User: I'm studying a 77-residue minibinder aimed at small ribosomal subunit protein eS4 from Nitrososphaerota, or possibly one domain of it.
Target sequence: MEERFTVDGITRKSLHHGVGLMDVIELQGVPEVYRLVPKDLTVLKPITINASEKTKKLLKVTKKVTIKGKKTQIGFHDGRNLISDAKVNVGDTCLVQVPETKILDVIKLEKGVQVIVTSGVNVGKTGKIAEIEGGTFVLPQRALVDIDDRQIEIPSDLVMAVGKDKPVIQIQ
Starting binder: DDDFEEFFDIFEFFLEDIKEGEPDPEDLQILFILLWILEHLKKRAKRRGTDDEDVKRLEELKEELKEILEKLEEYDQ

Predicted starting complex, target first:
């Protein structure tokens, strides 16, 4: 049974490799396709997604480094790296096609963008960014997010951009 | 239409893989996800009026998975 379990379209032979945020999961014998989305600090929850979206995944940019030959290596939250000249900054989100890790779109972390909270007391909630407050001498960058008819200040590293007017793929 | 036999074979393989290895706290995330999927499938099977044997087997797998989770939580303590 070598095709029992796939993550992002890649067959896994062992459960010990782990799974993470925004992973697309399929089980042999189960017609549903699942995406892992935030639930609380320790647990992600699967949601059922349309099979047409099983090749799509959101990746938050966590690292950007210049490497040999003036090329840029982009690191993502799930550990992937990609050499690309795409115009992204740490904190932005890429919509990618999996398994091949091909960038389809870039969602900048900026005012007016829809985000999902990935950790903290508001984990799992979505809202639109009302303002980005840049880092100061003593304070890290923060996002002011419209959640539940309130504006809540959340550190930028605890949110993930998911679309401009609405999420670009199903996340709830 | 009836995919449960393939699912049962795969899920039992997962359980055997986990049991034969030493319990690993890093597996908690996938185990919670599998438990969630089992609950979802059981609820769907009941809603559709699926064969009672398949529903019973889903419940047995769920209980077995819960026992593994309880051992991991006790071991981690």
């Amino acid at each position: 049974m070598e095709e029992r379990f796939t993550v992002d379209g890649i067959t896994r032979k062992s459960l010990h490799h782990g799974v993470g945020l925004m992973d697309v999961i399929e089980l042999q014998g189960v017609p549903e396709v699942y995406r892992l989305v935030p639930k609380d600090l320790t647990v992600l929850k699967p949601i059922t997604i349309n099979a047409s979206e099983k090749t799509k995944k959101l990746l938050k940019v966590t690292k950007k480094v210049t490497i040999k030959g003036k090329k840029t290596q982009i690191g993502f939250h799930d550990g992937r790296n990609l050499i690309s000249d795409a115009k992204v900054n740490v904190g932005d989100t890429c919509l990618v096609q999996v398994p091949e890790t091909k960038i389809l779109d870039v969602i900048k972390l900026e005012k007016g963008v829809q985000v999902i909270v990935t950790s903290g007391v508001n984990v799992g909630k979505t809202g639109k960014i009302a303002e980005i407050e840049g880092g100061t001498f003593v304070l890290p960058q923060r996002a002011l997010v419209d959640i539940d008819d309130r504006q809540i200040e959340i550190p930028s590293d605890l949110v993930m951009a998911v679309g401009k007017d609405k999420p670009v793929i199903q996340i709830q | 239409d009836d995919d449960f036999e393939e699912f049962f074979d795969i899920f039992e393989f997962f359980l055997e893989d986990i049991k034969e290895g030493e319990p690993d706290p890093e597996d908690l995330q996938i185990l919670f996800i599998l438990l969630w999927i089992l609950e979802h499938l059981k609820k769907r099977a009941k809603r559709r009026g699926t064969d009672d044997e398949d529903v019973k087997r889903l419940e047995e797998l769920k209980e077995e998975l819960k026992e593994i989770l309880e051992k991991l939580e006790e071991y981690d303590q």
How does it sit?

Model: Two binder helices lie across the target. From helix 1, Phe7 packs on the target's Gly29 and Val30, Ile10 on Arg4 and Gln28, and Phe14 on Phe5, Leu15 and Leu27. From helix 2, Ile33 and Trp36 pack on Pro46, Ile37 on Leu27 and Tyr34, and Leu41 on Val30, while Arg44 forms a salt bridge with Glu32. So the site is a greasy patch with charged residues around it. All of this is computed: a structure prediction model supplies the poses and judges each change in binding, and nothing here is measured in a lab.

User: Start with F11V/F14M/H40M, two substitutions in helix 1 and one in helix 2. Is this mutant an upgrade over the running best, which for now is the starting design?

Model: Yes, it's a predicted upgrade, and it becomes the running best. Binder residue 11 has no steady target contact as Phe or as Val. Met14 keeps Phe14's packing on the target's Phe5 and Leu15 but gives up Leu27. His40 only grazes Glu32, Tyr34 and Thr48, whereas Met40 packs properly on Tyr34. Elsewhere, binder Trp36 shifts from Tyr34 toward Lys39. A plausible reason is that greasy methionine suits the tyrosine's ring better than histidine does, but the three substitutions arrive together, so none can claim the credit.

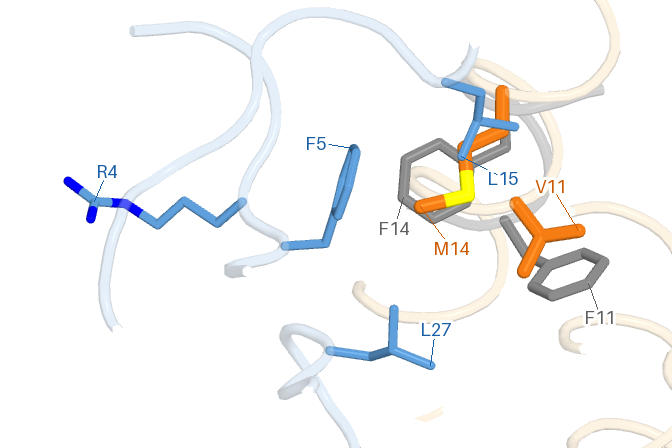
F14M and F11V in close-up, with the old side chains gray, the new ones orange and the target's Arg4, Phe5, Leu15 and Leu27 blue. Each close-up shows one of several predicted models, with close polar atoms joined by dashes; some don't hold up in repeat predictions, and the text doesn't count them.

User: Next is E6D, in helix 1. Tell me plainly whether it helps or harms binding.

Model: It harms it, by prediction. Glu6 hydrogen-bonds to the target's Gln28 and packs against it. Asp6 loses both and merely brushes Gly29, and binder Ile18 also lets go of Leu15. The charge is unchanged, so the likely problem is length: aspartate is one carbon shorter and seems not to reach Gln28. The running best keeps Glu6.

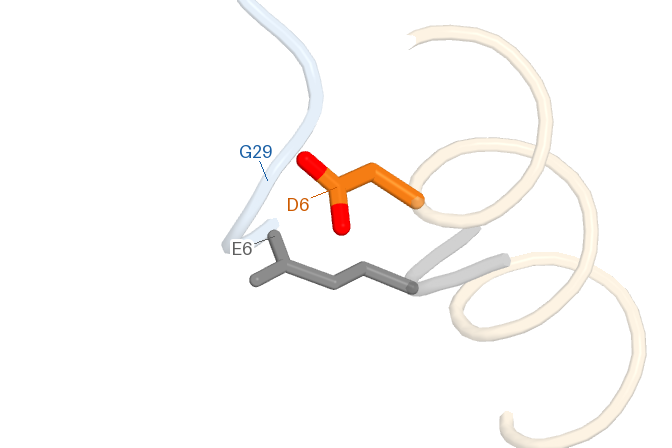
E6D in close-up, the old binder laid onto the new pose, with the target's Gly29.

User: I'm deciding whether to order the L41E mutant, changed in helix 2. Does it bind better or worse than the running best?

Model: Worse; predicted binding drops sharply. Leu41 packs on the target's Val30. With Glu41 the model finds no placement it trusts, so the new contacts can't be read. My inference is that a charged side chain is a poor partner for a greasy valine. Leu41 stays.

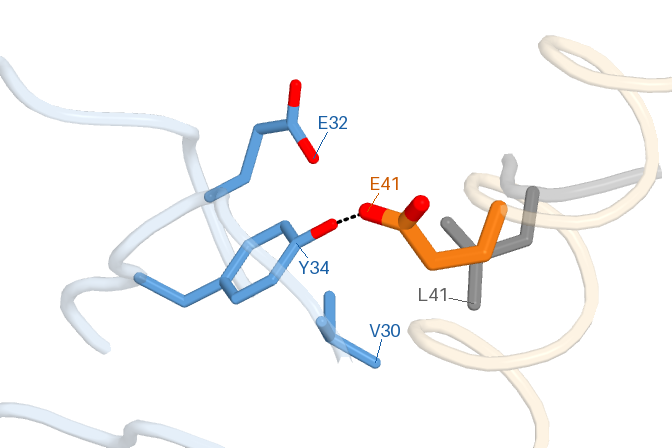
L41E in close-up, with the target's Val30, Glu32 and Tyr34.

User: I wonder whether I10N, in helix 1, makes this a weaker binder.

Model: Not weaker, just equivalent, as far as the prediction goes. Ile10 packs on the target's Arg4 and Gln28. Asn10 still packs on Arg4, and its side chain hydrogen-bonds to the backbone of both residues. Around it, binder Asp27 and Gln29 pick up packing on His16 and Val19, while Asp3 loses a backbone-to-backbone hydrogen bond with Gly29. Presumably the new polar contacts make up for the lost greasy surface. With no gain, the running best keeps Ile10.

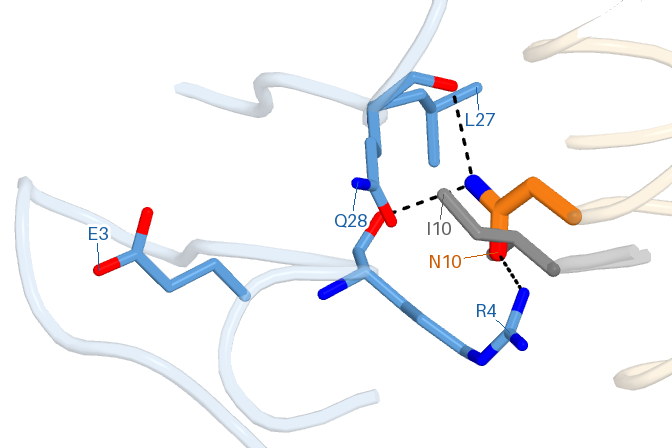
I10N in close-up, with the target's Glu3, Arg4, Leu27 and Gln28.

User: Is L28Y, in helix 2, an upgrade over the running best?

Model: Yes, a predicted upgrade, and Tyr28 is carried forward. The contacts don't say why: neither Leu28 nor Tyr28 has a steady contact with the target, and no other contact is seen to change. Any benefit may come from within the binder itself, but that is a guess.

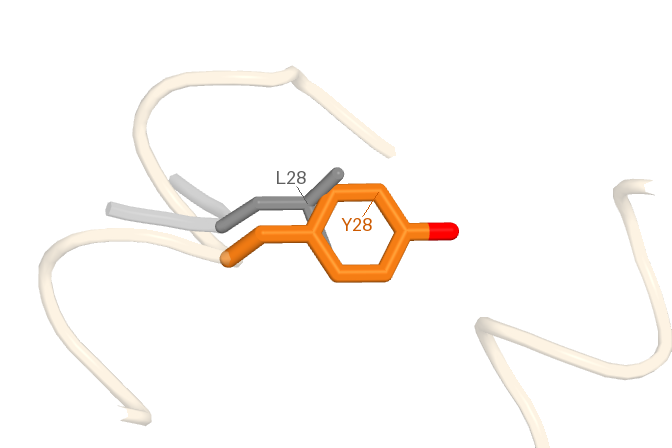
L28Y in close-up, with no target residue near enough to be drawn.

User: Then Q29K, its neighbor in helix 2. Does it help or harm?

Model: It harms, according to the model. Gln29 packs on the target's Leu44; Lys29 holds nothing steadily, and binder Phe7 loses its packing on Gly29 as well. Lysine's full charge probably suits a leucine less well than neutral glutamine does. Gln29 remains in the running best.

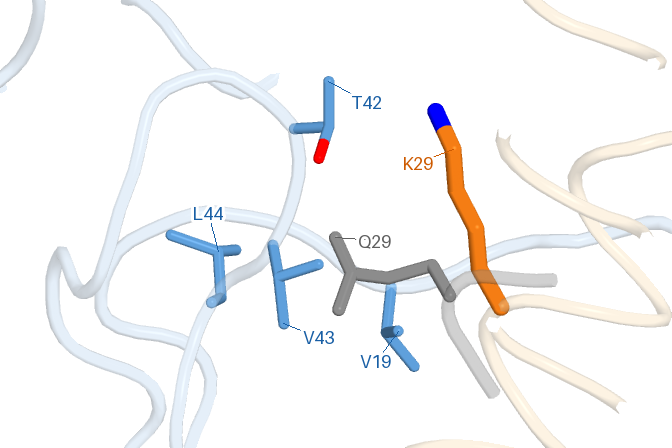
Q29K in close-up, with the target's Val19, Thr42, Val43 and Leu44.

User: Suppose I order F13Q/Q29F/M40S, one substitution in helix 1 and two in helix 2. Better or worse than the running best?

Model: Worse, with a large predicted drop. Before the change, Phe13 packs on the target's Arg4, Gln29 on Leu44, and Met40 on Tyr34 and Pro46. Afterward the model offers no dependable pose, so the fate of each contact is unknown. Serine is much smaller than methionine and could leave a gap by Tyr34, but with three changes at once the blame can't be assigned. None is kept.

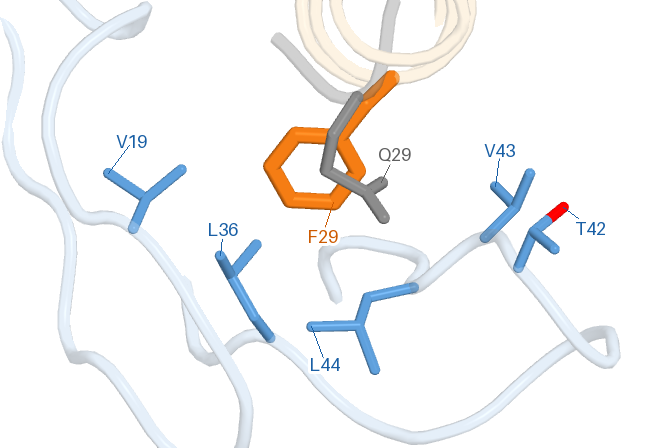
Q29F in close-up, with the target's Val19, Leu36, Thr42, Val43 and Leu44.

User: And D3Y/I10Q/I33G, touching the leading loop and both helices: does that make a weaker binder?

Model: Yes, a much weaker one by prediction. In the running best, Asp3 packs on the target's Gly29 and shares a backbone-to-backbone hydrogen bond with it, Ile10 packs on Arg4 and Gln28, and Ile33 packs on Leu36 and Pro46. The mutant again has no reliable pose to inspect. Glycine has no side chain to cover Leu36 and Pro46, which may matter, yet the trial doesn't separate the three. The running best stands.

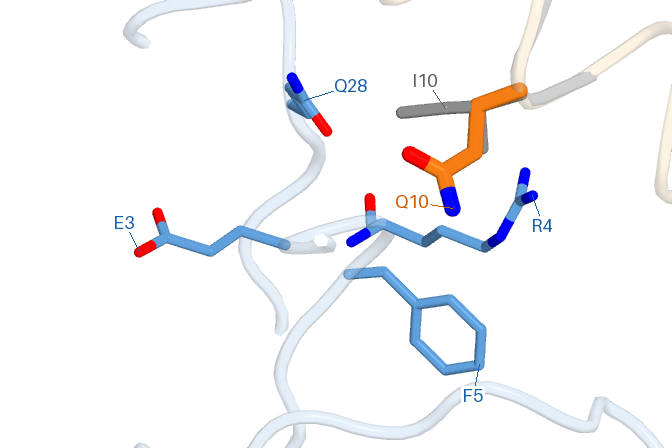
I10Q in close-up, the mutant laid onto the earlier design's pose, with the target's Glu3, Arg4, Phe5 and Gln28.

User: Is D2N/F7I/F13W an upgrade? That's one substitution in the loop and two in helix 1.

Model: No, it's a predicted downgrade. Asp2 sits near the target's Glu32, negative beside negative, and Asn2 removes that clash but gains no steady contact. Phe7 packs on Leu27, Gly29 and Val30; Ile7 keeps only Val30. Trp13 does well on paper, adding Lys13 and Leu15 to Phe13's contact with Arg4. Meanwhile, binder Glu6 trades Gln28 for Gly29. The smaller isoleucine covering less of the target is one likely cost, though the substitutions aren't tested apart. All three are dropped.

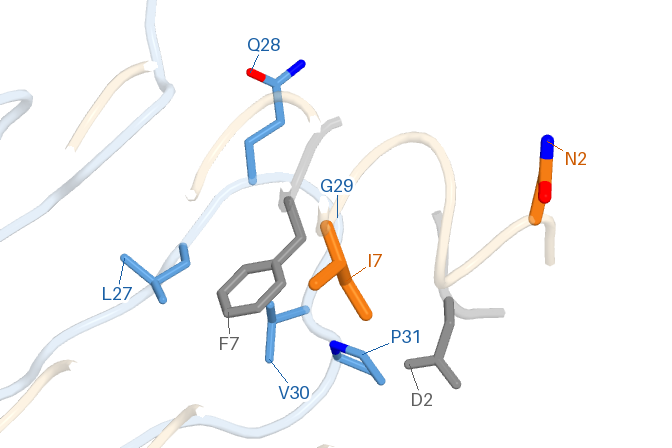
F7I and D2N in close-up, with the target's Leu27, Gln28, Gly29, Val30 and Pro31.

User: W36D, in helix 2: help or harm?

Model: It helps, the model predicts, and Asp36 joins the running best. Trp36 packs on the target's Lys39, Lys45 and Pro46. Asp36 gives up Lys45, keeps Pro46 and forms a salt bridge with Lys39, while binder Met14 regains packing on Leu27. The likely reason is charge: an acid suits a spot with two lysines, even at the cost of a large aromatic surface.

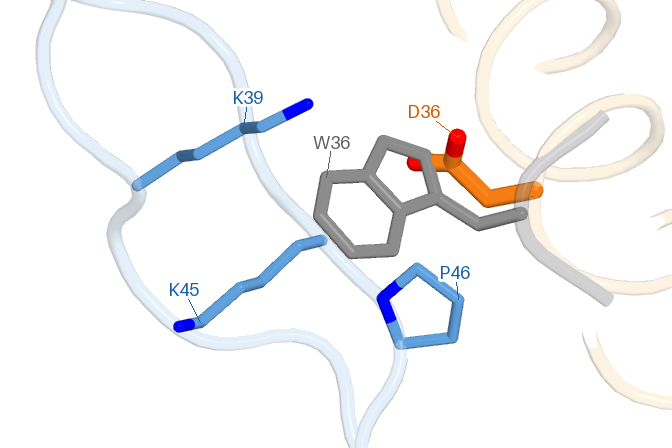
W36D in close-up, with the target's Lys39, Lys45 and Pro46.

User: Would ordering F13L, in helix 1, get me better or worse binding than the running best?

Model: Neither; it's predicted to be about the same. In the current pose Phe13 only skims the target's Glu2 and Lys13, and Leu13 packs on Met1 instead. One greasy side chain replaces another where little contact is at stake, which may be why nothing moves. Phe13 stays.

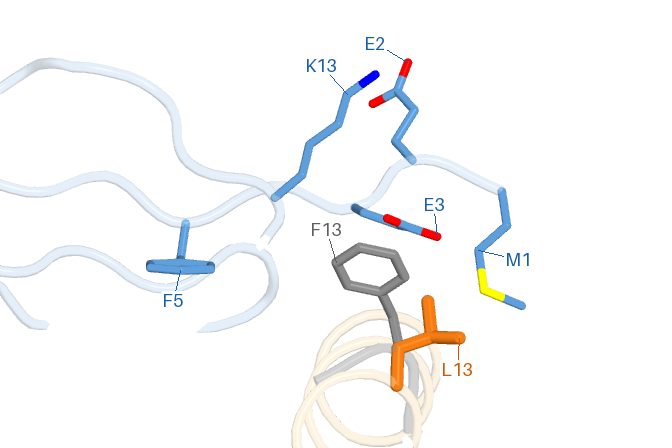
F13L in close-up, with the target's Met1, Glu2, Glu3, Phe5 and Lys13.

User: Back to helix 2 with L41H. Does that make the binder weaker?

Model: Yes, much weaker in the prediction. Leu41's packing on the target's Val30 gives way to a hydrogen bond from His41 to Tyr34. Binder Asp3 and Phe7 also loosen from Gly29. It seems that one polar contact doesn't repay the loss of greasy packing on the valine. Leu41 is retained.

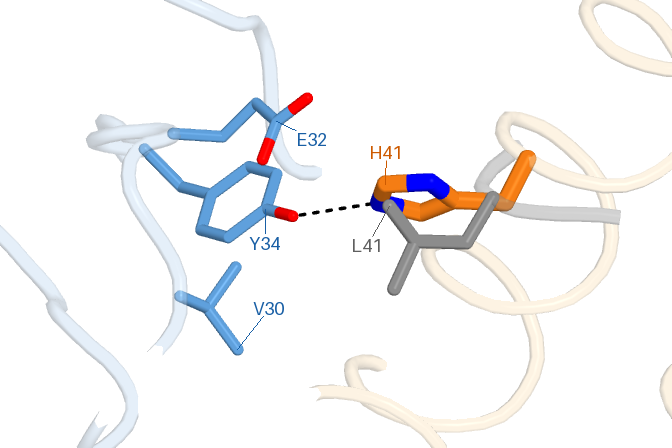
L41H in close-up, with the target's Val30, Glu32 and Tyr34.

User: Is R44K, a little further along helix 2, an upgrade?

Model: No, it's a large predicted downgrade, and a puzzling one. Lys44 keeps both the salt bridge to the target's Glu32 and the packing on it. The visible losses are at the other end of the binder, where Asp3 and Phe7 let go of Gly29. Both side chains are positive, so charge alone can't account for the drop, and the contacts don't settle it. Arg44 stays.

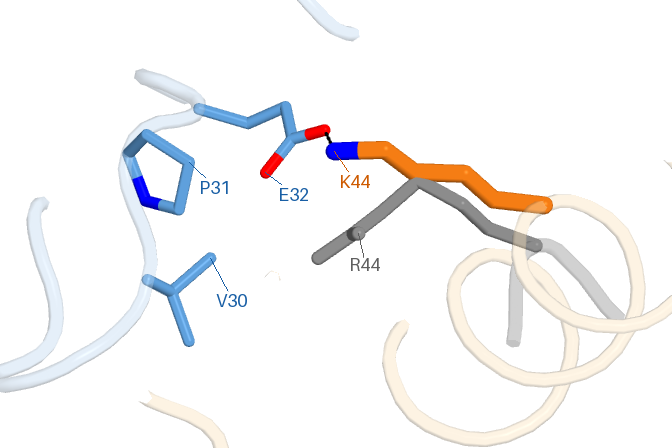
R44K in close-up, with the target's Val30, Pro31 and Glu32.

User: F4Y, at the start of helix 1: does it help or harm?

Model: It harms, and heavily, by prediction. Phe4 makes only glancing contact with the target's Gly29 and Val30, and Tyr4 makes none that lasts. Binder Asp3 loses its backbone hydrogen bond with Gly29, and Met14 loses Leu27. The added hydroxyl may be unwelcome beside greasy neighbors, but such light contacts don't fully explain so large a drop. Phe4 stays.

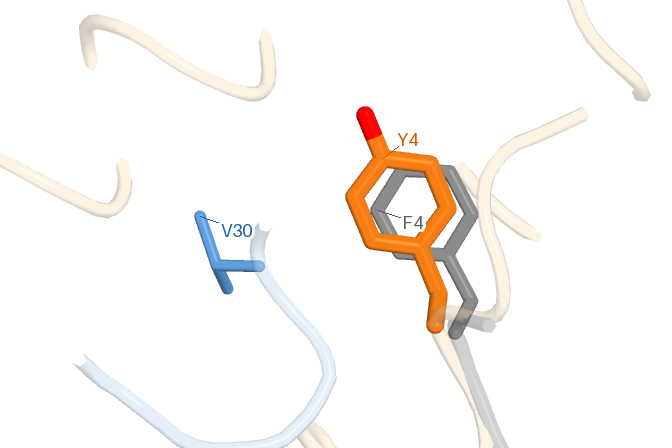
F4Y in close-up, with the target's Val30.

User: If I order L41T, in helix 2, is it better or worse than the running best?

Model: Neither; predicted binding is about the same. Leu41's packing on the target's Val30 thins to a light touch on Val30 and Tyr34, and binder Phe7 loses Leu27. Threonine is small and uncharged and keeps a methyl group, which perhaps makes it easy to accommodate. Leu41 is kept, since nothing is gained.

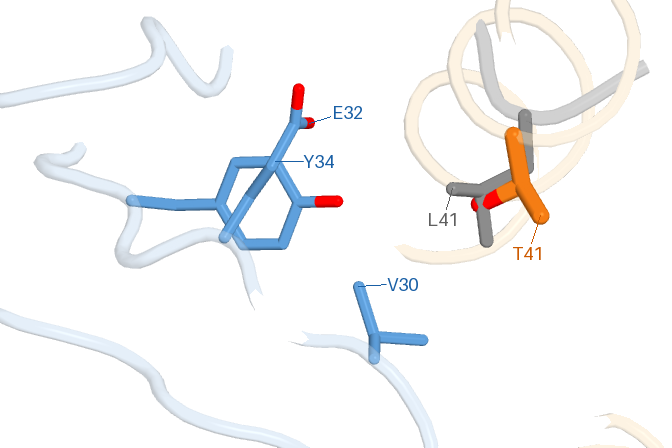
L41T in close-up, with the target's Val30, Glu32 and Tyr34.

User: So which design comes out on top overall?

Model: The one carrying F11V, F14M, L28Y, W36D and H40M, predicted to bind far better than the starting design, with a confident modelled interface.
Final binder: DDDFEEFFDIVEFMLEDIKEGEPDPEDYQILFILLDILEMLKKRAKRRGTDDEDVKRLEELKEELKEILEKLEEYDQ

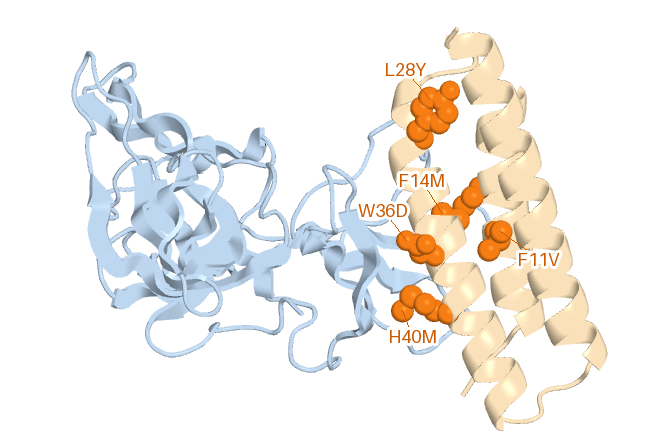
The whole final complex, target pale blue and binder pale orange, with the side chains that differ from the start as orange spheres.

User: What does this target want from a binder, then?

Model: The predictions favor a greasy core with well-placed charges around it. In helix 1, Phe7, Ile10, Met14 and Ile18 cover the stretch from the target's Arg4 and Phe5 through Leu15 to Val30. In helix 2, Ile30, Ile33, Ile37, Met40 and Leu41 cover Leu15, Val19, Tyr34, Leu36, Pro46 and Val30.

Position 41 is the best tested: leucine or threonine will do, while glutamate and histidine are predicted to cost a lot, so avoid charge or a bulkier polar group against Val30. Position 10 accepts isoleucine or asparagine. Position 13 accepts phenylalanine or leucine; its tryptophan and glutamine versions fare worse only in company, so they remain unresolved, as do the changes at 3, 7 and 33.

For charge, put an acid at 36 to meet Lys39, and keep glutamate at 6, since aspartate appears too short for Gln28. Keep arginine at 44 opposite Glu32; lysine won't substitute, even though it holds the same salt bridge. Position 29 favors neutral glutamine over lysine.

Finally, respect what contacts can't explain. Tyr28 is predicted to help without touching the target, and Phe4 barely touches it yet tolerates no added hydroxyl. Whether any of these designs truly binds is still unknown.